Q: How can a binder grip a surface where charged side chains sit among greasy ones and exposed loop backbone? That is the problem posed by this site on a DUF6966 domain-containing protein from Actinomyces.

The target sequence is: MKYQMTRSLAGVVKDIADLLRDSGIEGESNRFDRLHVWAGSAETASERREVAITVLGLFRGMGSFNDLVIMKDGAVDQAASTRLDALRRQLFESAKQDI

The starting minibinder, 91 residues long, is: MKFNLFVTIYDEEVFEKAVKKLKERGISEEKIRKVFGVKENPAGNLESPITEEGLRAMSKEELKIFFEIMAEVMANHKNVREALEKKLREL

Predicted structure:
Amino acid sequence: MKYQMTRSLAGVVKDIADLLRDSGIEGESNRFDRLHVWAGSAETASERREVAITVLGLFRGMGSFNDLVIMKDGAVDQAASTRLDALRRQLFESAKQDI
Amino acid sequence: MKFNLFVTIYDEEVFEKAVKKLKERGISEEKIRKVFGVKENPAGNLESPITEEGLRAMSKEELKIFFEIMAEVMANHKNVREALEKKLREL
Repeated sequence: MKYQMTRSLAGVVKDIADLLRDSGIEGESNRFDRLHVWAGSAETASERREVAITVLGLFRGMGSFNDLVIMKDGAVDQAASTRLDALRRQLFESAKQDI
Repeated sequence: MKFNLFVTIYDEEVFEKAVKKLKERGISEEKIRKVFGVKENPAGNLESPITEEGLRAMSKEELKIFFEIMAEVMANHKNVREALEKKLREL
């Protein structure tokens, strides 16, 4: 049987903020920094659920986090964008766990 | 006329850049305020949908300016440029 560990929501959010900052996407990085602070302040199941619902909303619509790619010198940065896709999957699974 | 754009701005730097560039191109503050819905989620993060009401209040020339600027400032959002360029072609 394959063992999988779902990461904490706060940890995934922090990794996304760090990747975006390292990639020069400061506005999105700041957004995820605020999410990280908020996720870290959630003490009850109800508070964690509210964070998770808000995070799941990030995957909807054009202009959303789900639509974001990382660019370098006018072209898609494939390595960074592949890393972002992996973090997106982790974020989605971590948020679902806190519903 | 319905645009059915369904684009939301979540990045404060993108938002401020969009507003600045629109003003520089002569789009009135009233139209800018109308075209960008403004709300914060519980984390204090911006949610600014592009509104149908705001788009319908713009002239054809203002819409061209708007779509060009938004395609520029949201270049990191992979489907947004294509959607905006399609709207430009449909004008």

A: It has to suit each chemistry locally. In the starting model, binder residues 76 to 79 hydrogen-bond along a target loop running from Gly63 to Val69, while binder Val7, Val80 and Ala83 gather around target Met62. Binder Tyr10 lies against target Arg31, binder Glu12 forms a salt bridge with target Arg34, and binder Pro42 and Ala43 meet target Trp38. All structures and binding effects here are computed, and confirming them would take experiments.

Q: Call the best design so far the parent sequence, and compare each variant with it. Are the binder mutations P42L, N79K and V80F likely to hurt the interaction?

A: Yes, they are predicted to hurt it. Binder Asn79 hydrogen-bonds to target Asp67 and, like binder Val80, touches target Met62. Larger side chains may crowd that spot, but the variant cannot be placed reliably, so its contacts are unknown.

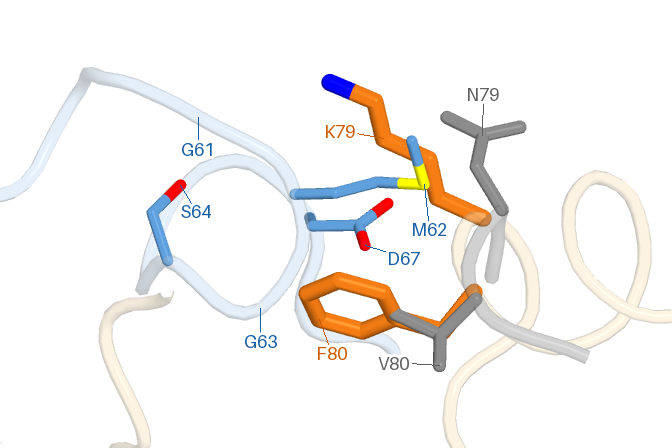
N79K and V80F are overlaid on the parent pose near target Met62 and Asp67, with old side chains gray, new ones orange and target residues blue. Only one of the repeated predictions is pictured each time, with dashes for its possible hydrogen bonds; a bond that most other predictions lack is treated as absent in the text.

Q: Briefly: Y10Q, D11L, N79R and A83F, and binding?

A: They are expected to impair it. Binder Tyr10 gives up the ring that rests on target Arg31, Gly63 and Ser64, and two positions beside target Met62 grow bulkier. Either could matter, though no dependable pose emerges to check.

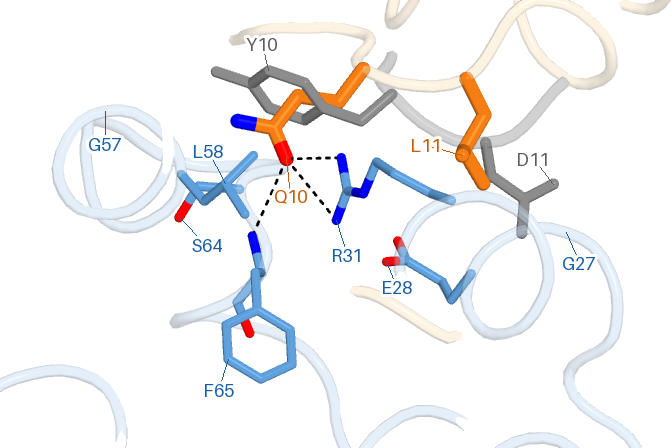
Y10Q and D11L appear with target Gly27, Glu28, Arg31 and Ser64.

Q: Is the variant with L5F, N41F, P42L and V80L better, worse or a tie?

A: Worse, by prediction. Binder Leu5 and Asn41 contribute little contact, whereas Pro42 and Val80 meet target Trp38 and Met62, respectively. Leucines may fit those places poorly, but the new arrangement is uncertain.

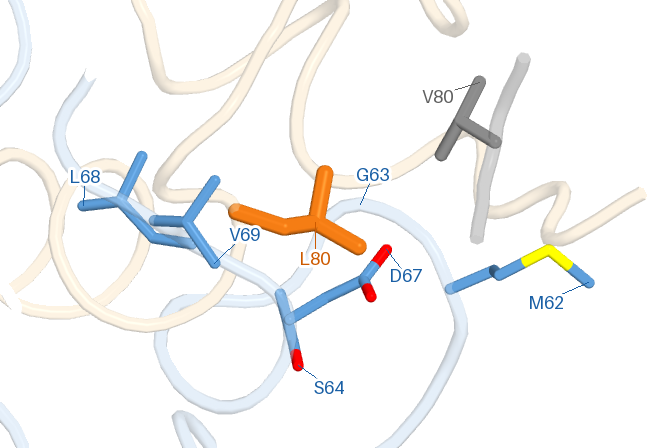
V80L is superimposed on the parent pose beside target Met62 and Asp67.

Q: Does Y10L with N45D lose or gain affinity?

A: It loses predicted affinity. Both original binder residues touch target Arg31, and Asn45 hydrogen-bonds to target Arg34. Aspartate might seem suited to those arginines, but without a reliable pose its effect cannot be separated from losing the tyrosine ring.

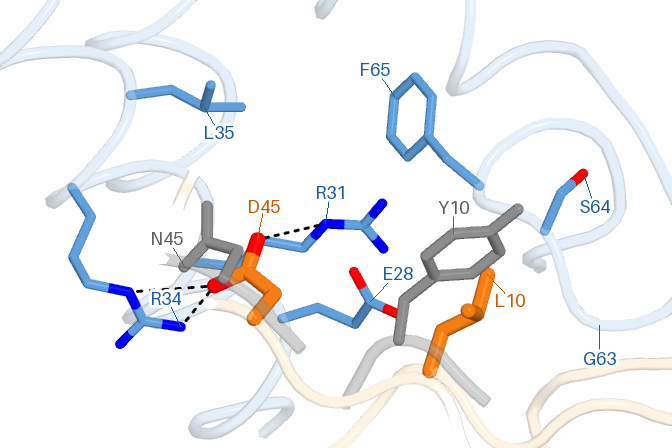
Y10L and N45D are shown with target Arg31, Arg34 and Leu35.

Q: What do you predict for complex formation with E13L and N79D?

A: It is predicted to be disfavored, and the geometry is unresolved. Replacing binder Glu13 removes a negative charge near target Glu26, but binder Asp79 would put another beside target Asp67. That repulsion may outweigh any relief.

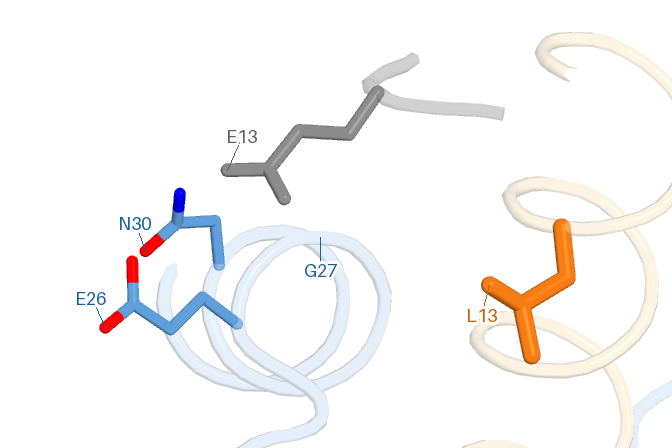
E13L is laid onto the parent pose near target Glu26, Gly27 and Asn30.

Q: Would V7A, D11N, E12N and A83L harm the interaction?

A: Yes, the prediction is that they would. Binder Glu12 loses the charge that pairs with target Arg34, and two side chains against target Met62 change size. These are plausible costs, though the variant has no trustworthy placement.

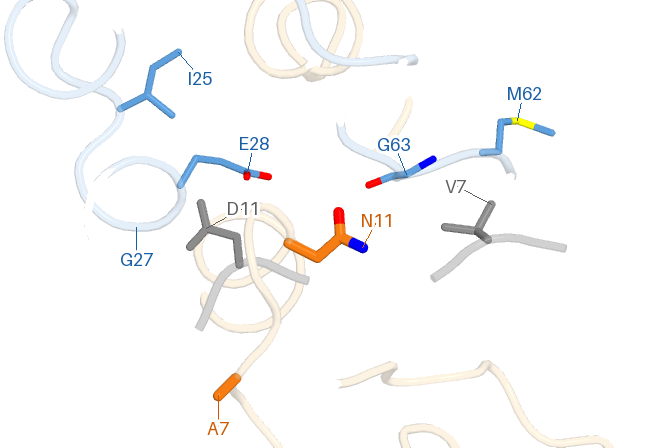
D11N and V7A are set on the parent pose by target Gly27, Glu28 and Met62.

Q: In short, what do L5K, V7F, N41T and V80W do to binding?

A: They impair computed binding, so the starting design remains the parent sequence. Binder Val7 and Val80 both touch target Met62, and two aromatic replacements may overfill that space. Their actual contacts remain undetermined.

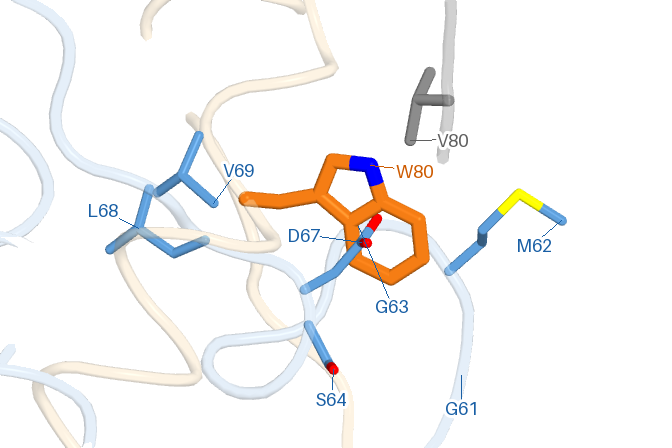
V80W is overlaid on the parent pose near target Met62, Asp67 and Leu68.

Q: Better, worse or tie for H77Y with V80A?

A: Far better in the prediction, and both mutations enter the parent sequence. Binder His77 hydrogen-bonds to the backbone of target Gly63 and Ser64. Tyr77 instead lies against them, keeps touching target Asp67 and Leu68, and reaches target Glu28 with a hydrogen bond. Binder Ala80 still meets target Met62, and its backbone now bonds to target Asp67. The longer ring seems to bridge the target's loop and helix, while alanine may allow a closer approach.

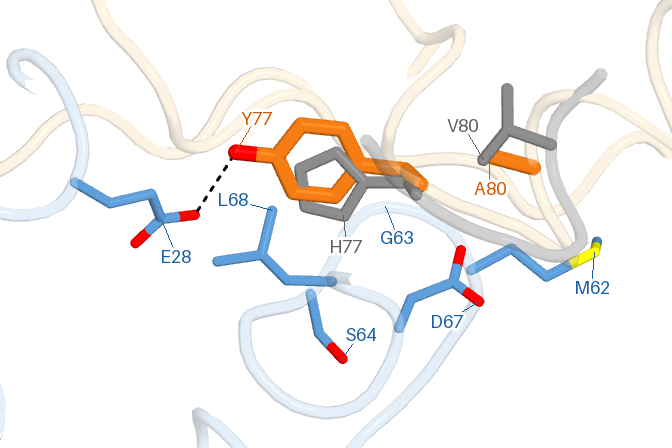
H77Y and V80A appear among target Glu28, Met62, Asp67 and Leu68.

Q: Is affinity lost or gained with F6K, Y77H and A80V?

A: A great deal of predicted affinity is lost. Binder position 6 only grazes target Met62 either way. The reversions remove the bonds from binder Tyr77 to target Glu28 and from binder Ala80 to target Asp67. Histidine's own bonds to the target loop apparently cannot compensate.

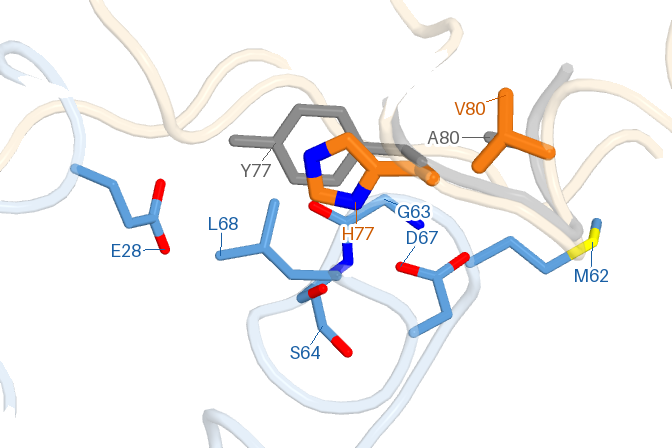
Y77H and A80V are shown with target Glu28, Met62 and Asp67.

Q: Predict how R25K, N45L and N76K affect complex formation.

A: It is predicted to be favored, and all three are carried forward. Binder Leu45 trades asparagine's hydrogen bonds with target Arg31 and Arg34 for packing against target Arg34 and Leu35. Binder Lys76 keeps the backbone pairing with target Val69 and adds contact with target Leu68, while binder position 25 stays off the interface. Elsewhere, binder Tyr10 reaches target Leu58, binder Asp11 loses its bond to target Glu28, and binder Glu13 no longer sits close to target Glu26's charge. Added nonpolar contact may explain the gain.

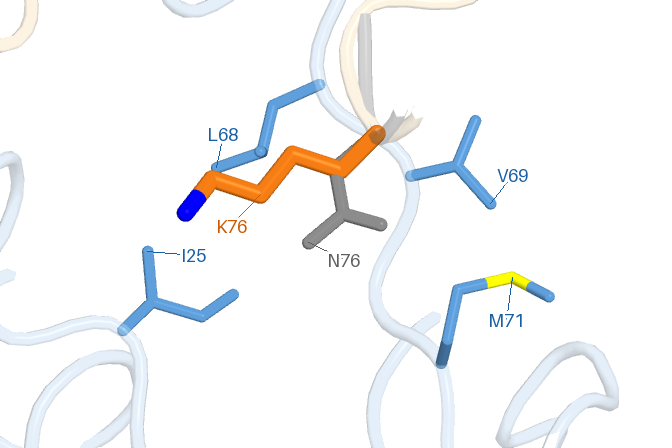
N76K appears beside target Leu68, Val69 and Met71.

Q: Are T8E, Y10M, A43F and M74N likely to hurt?

A: Yes, they are predicted to hurt badly, leaving no credible pose. In the parent sequence, Thr8 pairs backbones with target Met62, Tyr10 touches both helix and loop on the target, and Ala43 fits against target Trp38. Disturbing these together may unseat the binder.

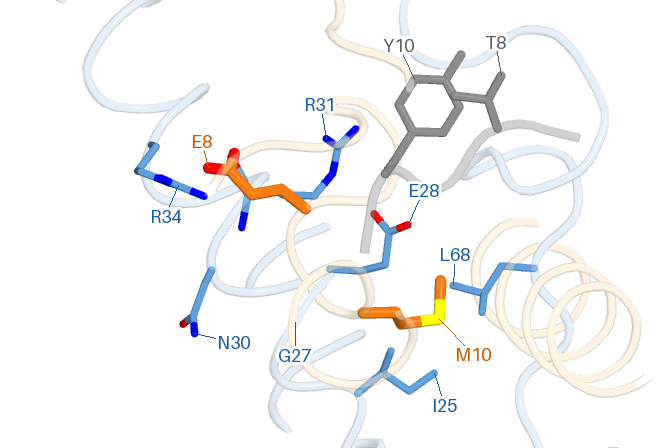
Y10M and T8E are superimposed on the parent pose with target Glu28, Arg31 and Arg34.

Q: Briefly, how does binding respond to F6D, E13L, N41L and K76N?

A: Modelled binding improves, and this becomes the parent sequence. Binder Leu13 rests against target Glu26 and Gly27, replacing glutamate's bond to the Gly27 backbone, and a neutral residue plausibly suits that acidic patch. Binder Asn76 gives up target Leu68 but regains a bond to target Val69, and binder Asp11 regains its bond to target Glu28. A few packing contacts lapse, and binder positions 6 and 41 hardly engage. No single mutation can take the credit.

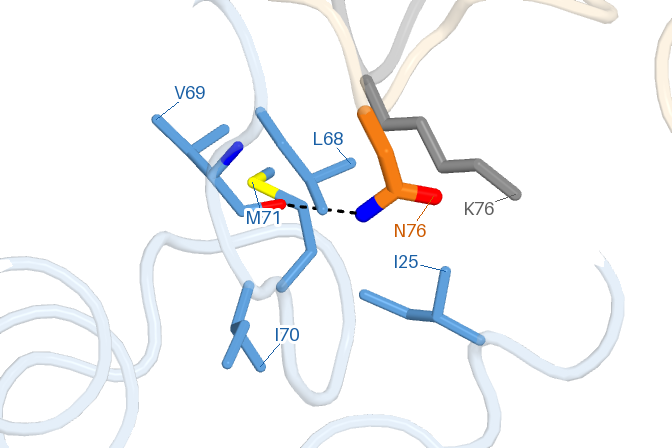
K76N is shown with target Leu68, Val69 and Ile70.

Q: How would you tag L13D, Y77F and N79S: better, worse or tie?

A: Worse, as computed. Binder Phe77 keeps the ring contacts but lacks the hydroxyl that bonds to target Glu28, and binder Asp13 brings negative charge back beside target Glu26. Binder Tyr10 also stops resting on target Arg31. Since binder Ser79 preserves asparagine's contacts, the other two mutations look more suspect.

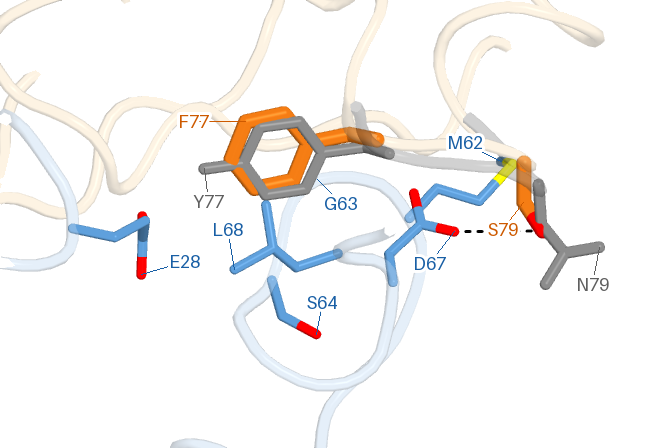
Y77F and N79S appear near target Glu28, Met62 and Asp67.

Q: Does A43F with N79V gain or lose affinity against the parent sequence?

A: It is predicted to lose heavily. The binder shifts, and neither new residue holds a steady contact. Gone are binder Ala43's contacts with target Arg34 and Trp38, and binder Asn79's with target Met62 and Asp67. The hold on target Val69 also loosens. Phenylalanine may be too large, and valine's side chain cannot hydrogen-bond.

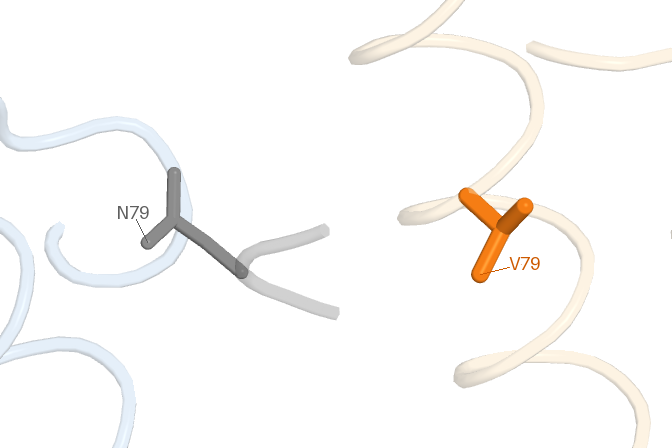
N79V is shown with the old binder laid onto the new pose and no target residue near enough to draw.

Q: What is the outlook for complex formation with Y10R, Y77R and A83S?

A: It is predicted to be strongly disfavored. Both binder tyrosines lie against target Gly63 and Ser64, where flexible, charged arginines may be poor substitutes for flat rings. Binder Arg10 could also repel target Arg31, although no firm pose supports that inference.

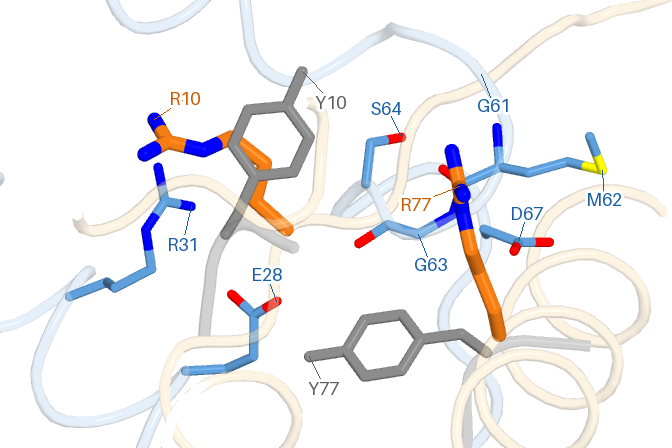
Y77R and Y10R are overlaid on the parent pose by target Glu28, Arg31, Gly63 and Ser64.

Q: Should Y77A and K78E be expected to damage the interaction?

A: Yes, severe damage is predicted, with the binder's position left uncertain. Alanine removes binder Tyr77's ring and hydroxyl. Binder Lys78 pairs backbones with target Asp67 and touches target Val69, so glutamate there might add repulsion from the aspartate.

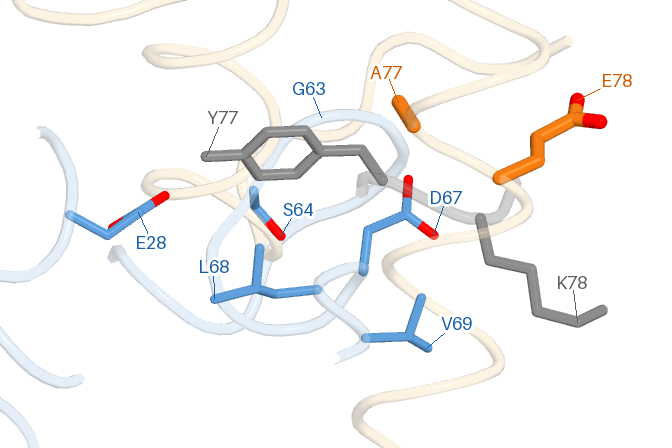
Y77A and K78E are set on the parent pose near target Glu28, Asp67 and Val69.

Q: In brief: T8M, N76I, K78H and N79A, and binding?

A: Predicted binding is greatly impaired. The original binder residues hydrogen-bond to target Met62, Val69 and Asp67, largely through backbone. Such bonds can survive mutation, but new side chains may distort their geometry, and alanine has no amide to offer. The variant yields no reliable structure to test this.

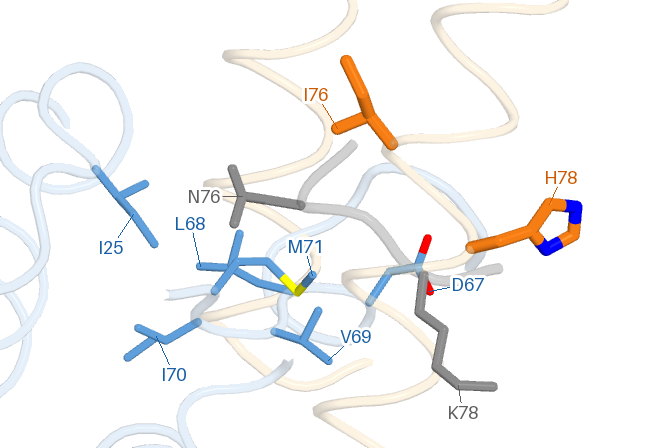
K78H and N76I are laid onto the parent pose beside target Asp67, Leu68 and Val69.

Q: Is T8V, L46E and N79D a better, worse or tied variant?

A: Far worse, by prediction, and its contacts cannot be assigned. Binder Thr8 binds through its backbone and Leu46 only brushes target Arg31. Binder Asp79 would again confront target Asp67 with like charge, a plausible cause that is not isolated here.

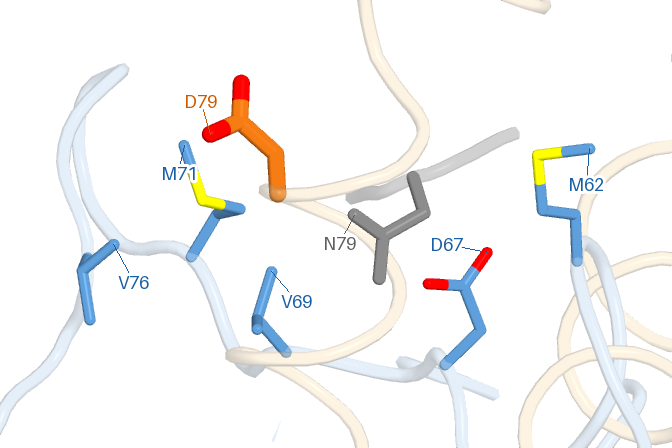
N79D is superimposed on the parent pose near target Met62, Asp67 and Val69.

Q: Do L45A and M74L raise or lower affinity?

A: They lower the expected affinity. Binder Leu45 rests on target Arg31 and Leu35, which alanine does not reach, and binder position 74 loses a glancing contact with target Gly63. Binder Pro42 and Ala43 also leave target Trp38, while binder Tyr10 swaps its packing from target Arg31 to Arg60. Leu45 may therefore help seat this whole edge.

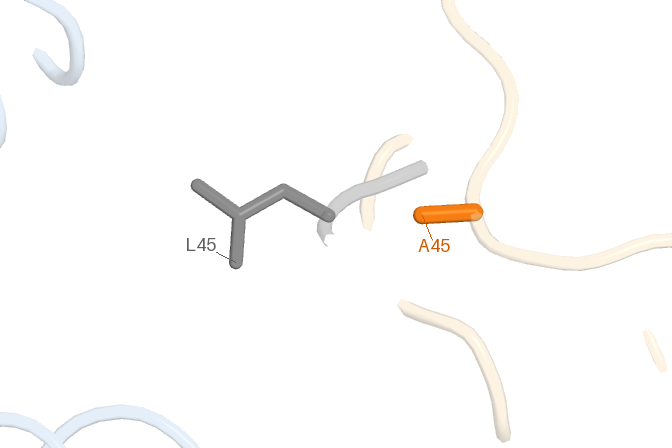
L45A is shown with the old binder placed on the new pose and no target residue within drawing range.

Q: Which design ranks best overall?

A: The one carrying F6D, E13L, R25K, N41L, N45L, H77Y and V80A. It is predicted to bind far better than the start, with a confidently modelled interface.

Its sequence is: MKFNLDVTIYDELVFEKAVKKLKEKGISEEKIRKVFGVKELPAGLLESPITEEGLRAMSKEELKIFFEIMAEVMANYKNAREALEKKLREL

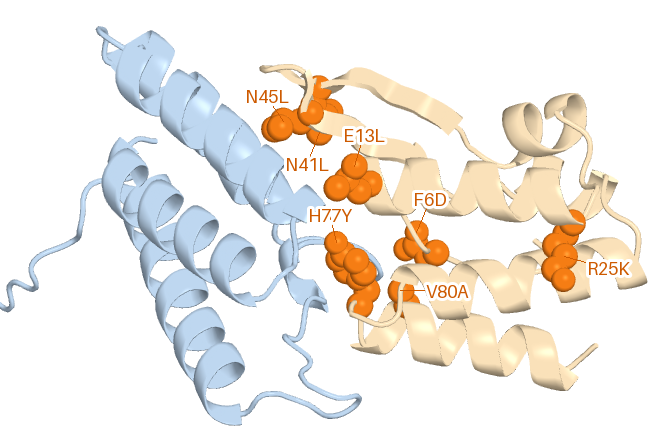
The whole final complex shows the target in pale blue and the binder in pale orange, with side chains that differ from the start as orange spheres.

Q: What does this target want from a binder?

A: The predictions favor tyrosine at binder position 77, covering the target loop and bonding to target Glu28, together with a small Ala80 beside target Met62. They favor backbone pairing from binder positions 8, 76 and 78 to target Met62, Val69 and Asp67, supported by a neutral hydrogen-bond donor, binder Asn79. Along the target helices, they favor binder Tyr10 against target Arg31, binder Glu12 opposite target Arg34, and leucines at binder positions 13 and 45, with the binder's compact Pro42 and Ala43 at target Trp38.

Because the mutations come in groups, these individual preferences are inferences. The predictions argue against adding bulk around target Met62 or Trp38, placing acids beside target Glu26 or Asp67, and removing the aromatic rings at binder positions 10 and 77.